# Side-chain changes in a minibinder against phosphopantetheine adenylyltransferase

The target was phosphopantetheine adenylyltransferase from Bacillus cereus.

Target sequence: MTSIAISSGSFDPITLGHLDIIKRGAKVFDEVYVVVLNNSSKKPFFSVEERLDLIREATKDIPNVKVDSHSGLLVEYAKMRNANAILRGLRAVSDFEYEMQITSMNRKLDENIETFFIMTNNQYSFLSSSIVKEVARYGGSVVDLVPPVVERALKEKFQTPLK

Starting binder sequence: SKMRAVKRLIEKFRKESDVDIFILLTRKDGRDYLIFMIPTDDEDIFNVYVYEIDEEGNYKEKKFIYDKKTKKFKEVN

Modelled complex:
Amino acid sequence: MTSIAISSGSFDPITLGHLDIIKRGAKVFDEVYVVVLNNSSKKPFFSVEERLDLIREATKDIPNVKVDSHSGLLVEYAKMRNANAILRGLRAVSDFEYEMQITSMNRKLDENIETFFIMTNNQYSFLSSSIVKEVARYGGSVVDLVPPVVERALKEKFQTPLK
Amino acid sequence: SKMRAVKRLIEKFRKESDVDIFILLTRKDGRDYLIFMIPTDDEDIFNVYVYEIDEEGNYKEKKFIYDKKTKKFKEVN
């Protein structure tokens, strides 16, 4: 039986913390779908197409990773792909109670979906897309925080005037 | 309580290892299980710790070796 997991998020942009979780998931599951959720409560910094391209380049050497986008419930996407696992990064034990609330909701929607938590590497425990954008906005180096393709994209984005 | 025991076990594994830790909390046949999956030096082999946890936070541990290629678990003592 093929084991299929989903790693979802806004990925705006993908960070080395996200990539670490994806790589570790790819070592366990037969396939991992990295899914950009296009649920628009916020205005994204990168378009969906830009985020997909960045993720594809960052994961190009991981043969069992697939990249996609989805609008709507994650469990609906999981059914479409015959996936039975959701991968979540866990930065701190204190966040686990919140993550369990999300897991319980997804289980109510689909009893066959399980959530696997992957403890974030200590070096990435404070890393988020928001922090990356903040560092880049003020001219700080993001070399140790994001894949090289994302570093270049951030440089280009801040060189071009944005509204 | 169950959640306190879960948090304590997660913190224990985090402190003892600077390696990848996969955590699954699941329910089967009315019983709650907390499962840790930890890679070994062999990329296809994982140490697996299974905790059956009751509502009071008492638990029993079982240890397995998981082989990703065969998808089989073998209990160890």
């Amino acid at each position: 039986m093929t084991s299929i997991a989903i790693s979802s998020g806004s990925f705006d942009p993908i960070t080395l913390g996200h990539l670490d979780i994806i790589k570790r998931g790819a070592k366990v599951f037969d396939e991992v779908y990295v899914v950009v959720l296009n649920n628009s409560s916020k205005k994204p910094f990168f378009s969906v197409e830009e985020r997909l391209d960045l993720i594809r380049e960052a994961t190009k050497d991981i043969p069992n990773v697939k990249v996609d986008s989805h609008s709507g419930l994650l469990v609906e996407y999981a059914k479409m792909r015959n996936a039975n696992a959701i991968l979540r990064g866990l930065r701190a034990v204190s966040d686990f109670e919140y993550e369990m609330q999300i897991t319980s909701m997804n289980r109510k929607l689909d009893e066959n979906i399980e959530t696997f938590f992957i403890m974030t590497n200590n070096q990435y425990s404070f890393l988020s897309s928001s922090i990356v954008k903040e560092v880049a906005r003020y001219g700080g180096s993001v070399v140790d925080l994001v894949p090289p393709v994302v570093e270049r994209a951030l440089k280009e984005k801040f060189q071009t005037p944005l509204k | 309580s169950k959640m306190r025991a879960v948090k304590r076990l997660i913190e224990k594994f985090r402190k003892e290892s600077d390696v990848d830790i996969f955590i699954l909390l699941t329910r089967k046949d009315g019983r709650d299980y907390l499962i840790f999956m930890i890679p070994t030096d062999d990329e296809d082999i994982f140490n697996v710790y299974v905790y059956e946890i009751d509502e009071e936070g008492n638990y029993k541990e079982k240890k397995f070796i998981y082989d990703k290629k065969t998808k089989k678990f073998k209990e160890v003592n």

All structures and all shifts in binding described here were computed, not measured.

(1) The first round made R14Y in the binder's first helix, where arginine lay against target M119. Predicted binding was about the same, and the starting design remained the baseline. Tyrosine kept the M119 contact and added a hydrogen bond to target N122, which apparently brought little net benefit.

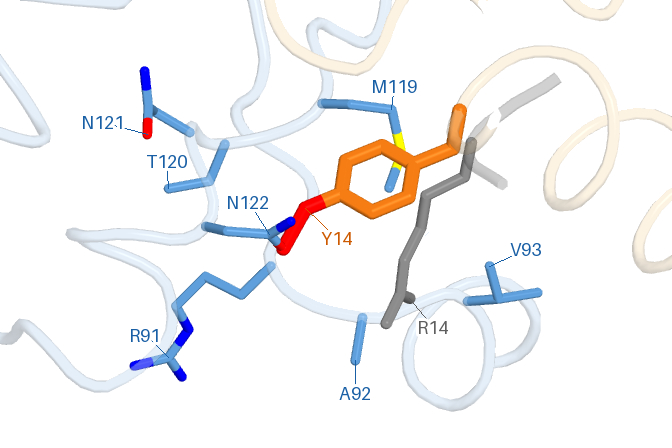
R14Y is shown with target V93, M119 and N122, with the old side chain gray, the new one orange and target residues blue. Here and below, any dashes link polar atoms that lie close in one sampled model; the text counts only contacts that most of the models share.

(2) In D20E/L24A, the original loop aspartate formed a salt bridge with target R24, and the leucine, in the first strand, rested on target E114 and F116. The pair was predicted to impair binding and was dropped. The variant could not be placed reliably on the target, so its contacts offered no explanation, although alanine would cover less surface than leucine.

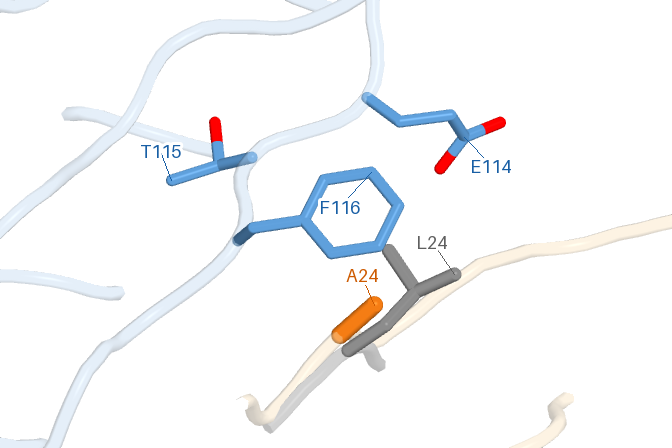
L24A is shown with target E114, T115 and F116.

(3) K68E replaced a loop lysine that touched target V28 and hydrogen-bonded to the backbone of target K27. The variant was expected to be a weaker binder, and lysine stayed. No dependable bound structure emerged, but glutamate cannot donate a hydrogen bond as lysine does, which may have mattered.

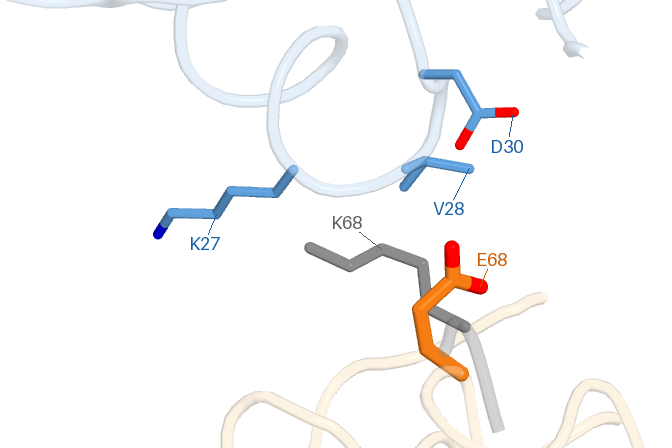
K68E is shown with target K27, V28 and D30.

(4) S1D/K7L changed a terminal serine with no lasting target contact and a helix lysine that met target V93 and paired with target E97. The modelled interface was about as good as before, and neither change was kept. D1 made no stable contact, while L7 touched target V93 and F96. New hydrophobic packing may have offset the lost salt bridge, though contacts also shifted elsewhere.

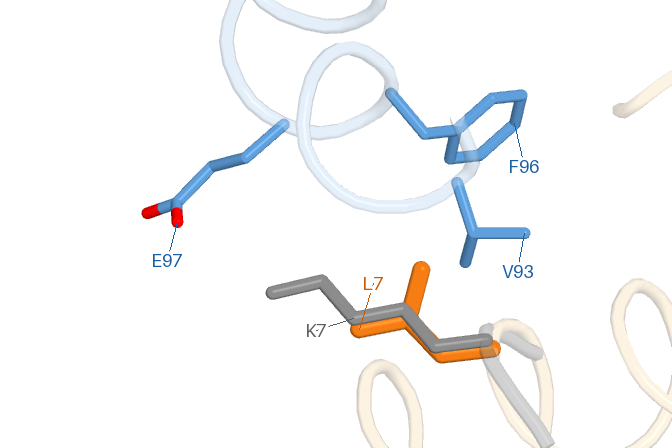
K7L is shown with target V93, F96 and E97.

(5) K68W returned to the lysine that engaged target K27 and V28. The change was predicted to impair binding and was discarded. The bound arrangement was again uncertain. With both an acidic and an aromatic replacement faring worse, this site seemed to suit lysine's flexible chain and terminal amine.

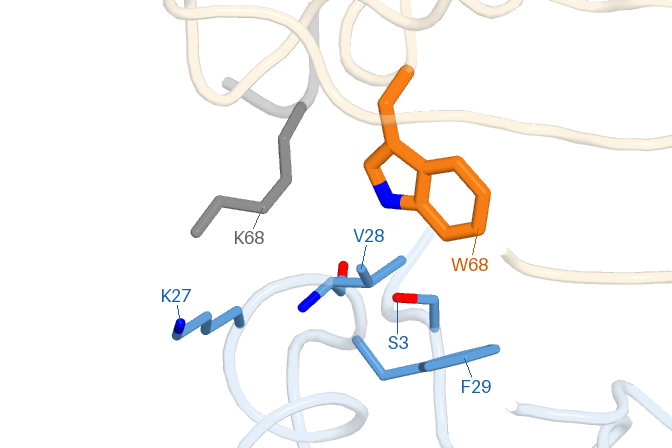
K68W is shown with target K27, V28 and F29.

(6) L25P/E61K altered two strands. L25 had touched target M100 and made a backbone hydrogen bond to target R107, whereas E61 had no regular partner on the target. The modelled interface improved greatly, and the variant became the baseline. P25 retained both interactions and also reached target F96 and F117, although binder I23 stopped packing against F117. K61 made no lasting contact. Proline's compact ring plausibly fitted this hydrophobic patch, but the round did not separate the two changes.

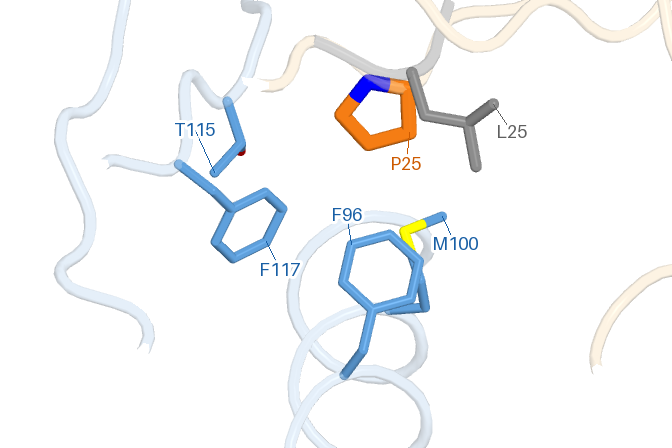
L25P is shown with target F96, M100 and F117.

(7) V19G removed a loop side chain that had no persistent contact with the target. The result was expected to be a stronger binder and was carried forward. G19 formed a backbone hydrogen bond to target R24, perhaps because glycine let the loop adopt a shape that branched valine disfavored.

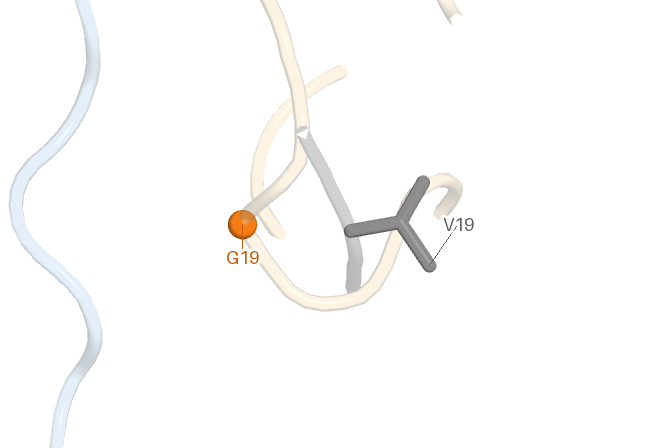
V19G is shown with no target residue near enough to be drawn.

(8) D20E, now alone, lengthened the acidic side chain paired with target R24. Predicted binding hardly moved, and the baseline kept aspartate. Glutamate preserved the salt bridge, suggesting that either length would serve. This pointed to L24A as the likelier cause of the setback in round 2, although the baseline had since changed.

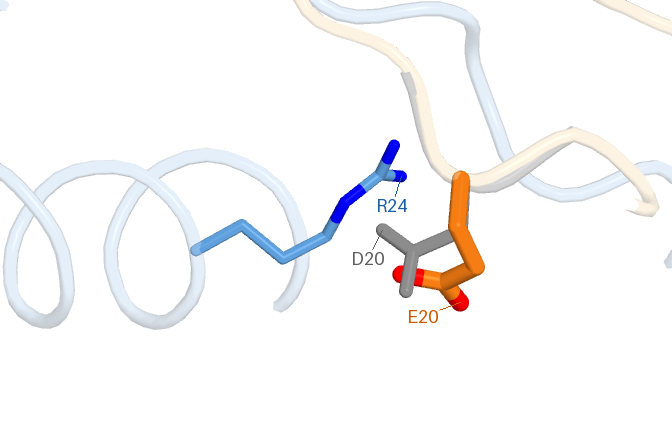
D20E is shown with target R24.

(9) P25L/M37I replaced the proline that contacted target F96, M100, F117 and R107, and a second-strand methionine that touched target V28. The modelled interface deteriorated sharply, and both changes were rejected. L25 still met F96 and M100 but lost F117 and its hydrogen bond to R107, which bonded to binder T26 and R27 instead. I37 touched target F116 rather than V28. Together with round 6, this suggested a preference for proline, though M37I may have shared the blame.

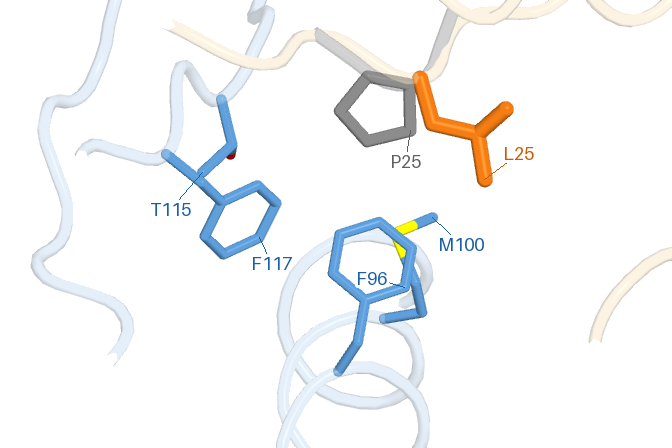
P25L is shown with target F96, M100 and F117.

(10) R14P changed the helix arginine, which in this baseline touched target M119 and hydrogen-bonded to target N122. The variant was expected to be a far weaker binder and was set aside. Proline only grazed M119, and binder G19, I21 and K71 lost interactions with target R24, M119 and D30, respectively. Lacking a backbone amide hydrogen, proline probably distorted the helix and disturbed the wider fit.

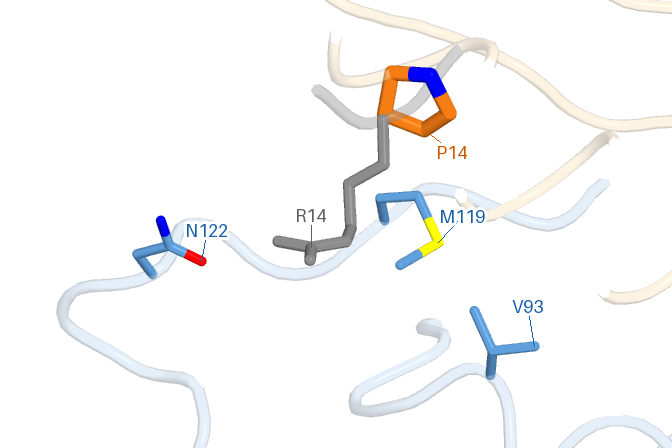
R14P is shown with target V93, M119 and N122.

(11) R14V replaced the same arginine, with its contacts to target M119 and N122. Binding was predicted to be essentially unchanged, so the baseline stood. Valine held on to M119 without the N122 bond, and the salt bridge from binder D20 to target R24 also lapsed. Tolerance of both valine and tyrosine implied that an intact helix and M119 packing mattered more here than charge.

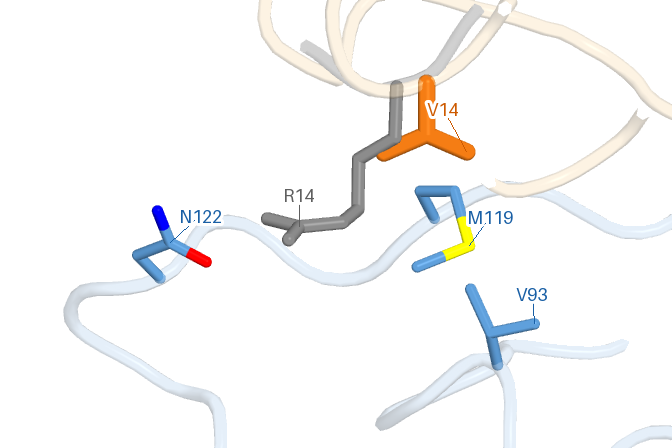
R14V is shown with target V93, M119 and N122.

(12) K15E reversed the charge of a helix residue with no stable target contact. The modelled interface was neither clearly better nor worse, and the change was not retained. Glutamate likewise found no partner on the target, which probably explains the indifference despite small packing shifts elsewhere.

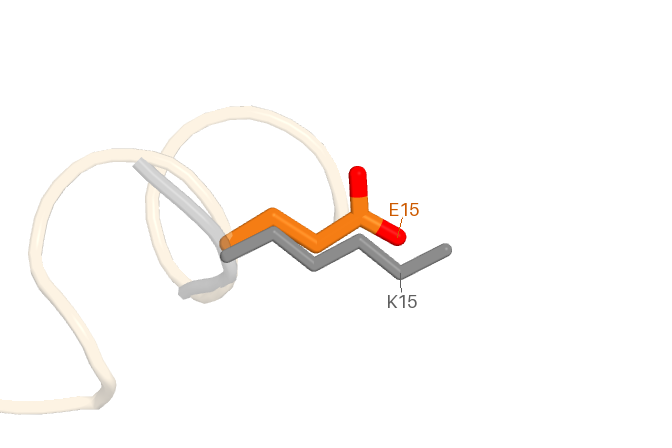
K15E is shown with no target residue within drawing range.

(13) V6Y enlarged a helix side chain that leaned on target F96. The change was predicted to improve binding and joined the baseline. Tyrosine kept that partner, while binder M3 gained contact with target M100, and binder F22 with target G25. An aromatic ring may have covered F96 more fully than valine could.

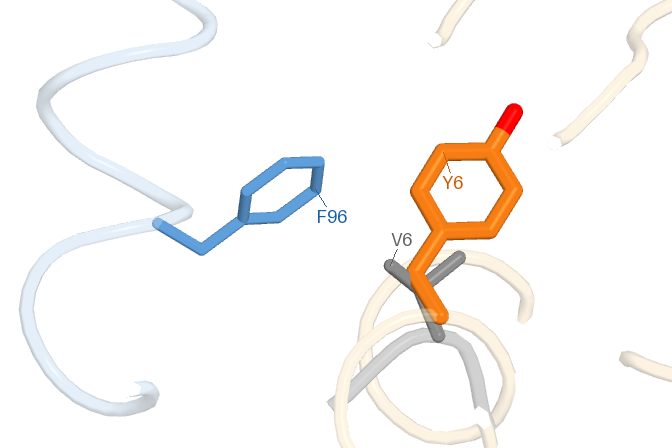
V6Y is shown with target F96.

(14) P25W exchanged the proline nestled against target F96, M100 and F117 for tryptophan. The modelled interface deteriorated slightly, so proline remained. W25 kept F96 and M100, reached target T103 and R107 and made a backbone hydrogen bond to the latter, but missed F117. Binder Y6 and L34 gained contacts, while M3 lost target F96 and K68 lost target V28. The added packing may have nearly compensated for losing proline's fit.

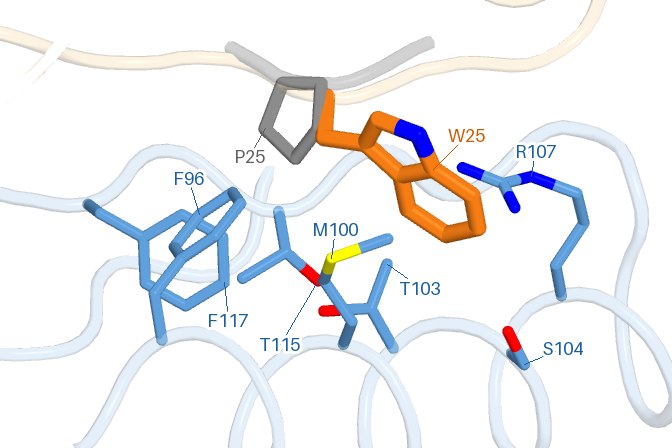
P25W is shown with target F96, M100, T103, R107 and F117.

The best design overall came from round 13. It carried V6Y/V19G/L25P/E61K, had a confidently modelled interface and was expected to be a much stronger binder than the start.

Final binder sequence: SKMRAYKRLIEKFRKESDGDIFILPTRKDGRDYLIFMIPTDDEDIFNVYVYEIDEEGNYKKKKFIYDKKTKKFKEVN

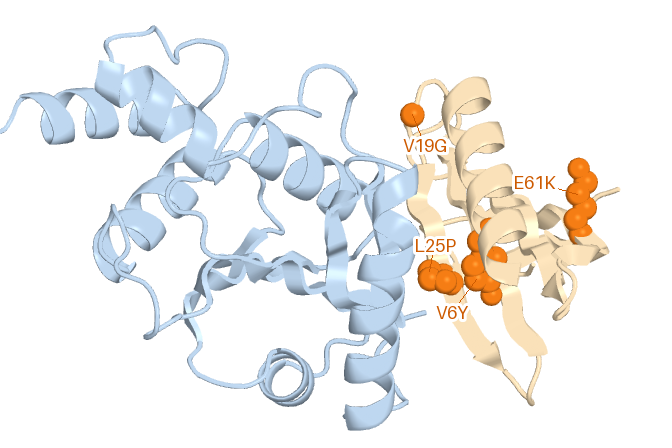
The final complex is shown with the target pale blue, the binder pale orange and side chains that differ from the start as orange spheres.

The predictions favored a binder strand lying along the target, with I23 bonded backbone to backbone with target F117. Around it, hydrophobic I21, F22 and L24 covered target M119, V28, I118 and F116. The best variants had proline at binder position 25, against target F96, M100 and F117, an aromatic residue at position 6, also against F96, and glycine in the loop at position 19.

Elsewhere on the binder, the predictions favored lysine at position 68, accepted either acid at position 20, and allowed varied side chains at position 14 that still packed against target M119. They argued against proline at 14, glutamate or tryptophan at 68 and, mildly, tryptophan at 25. Alanine at 24 and leucine at 25 also looked unfavorable, although that evidence came from paired changes.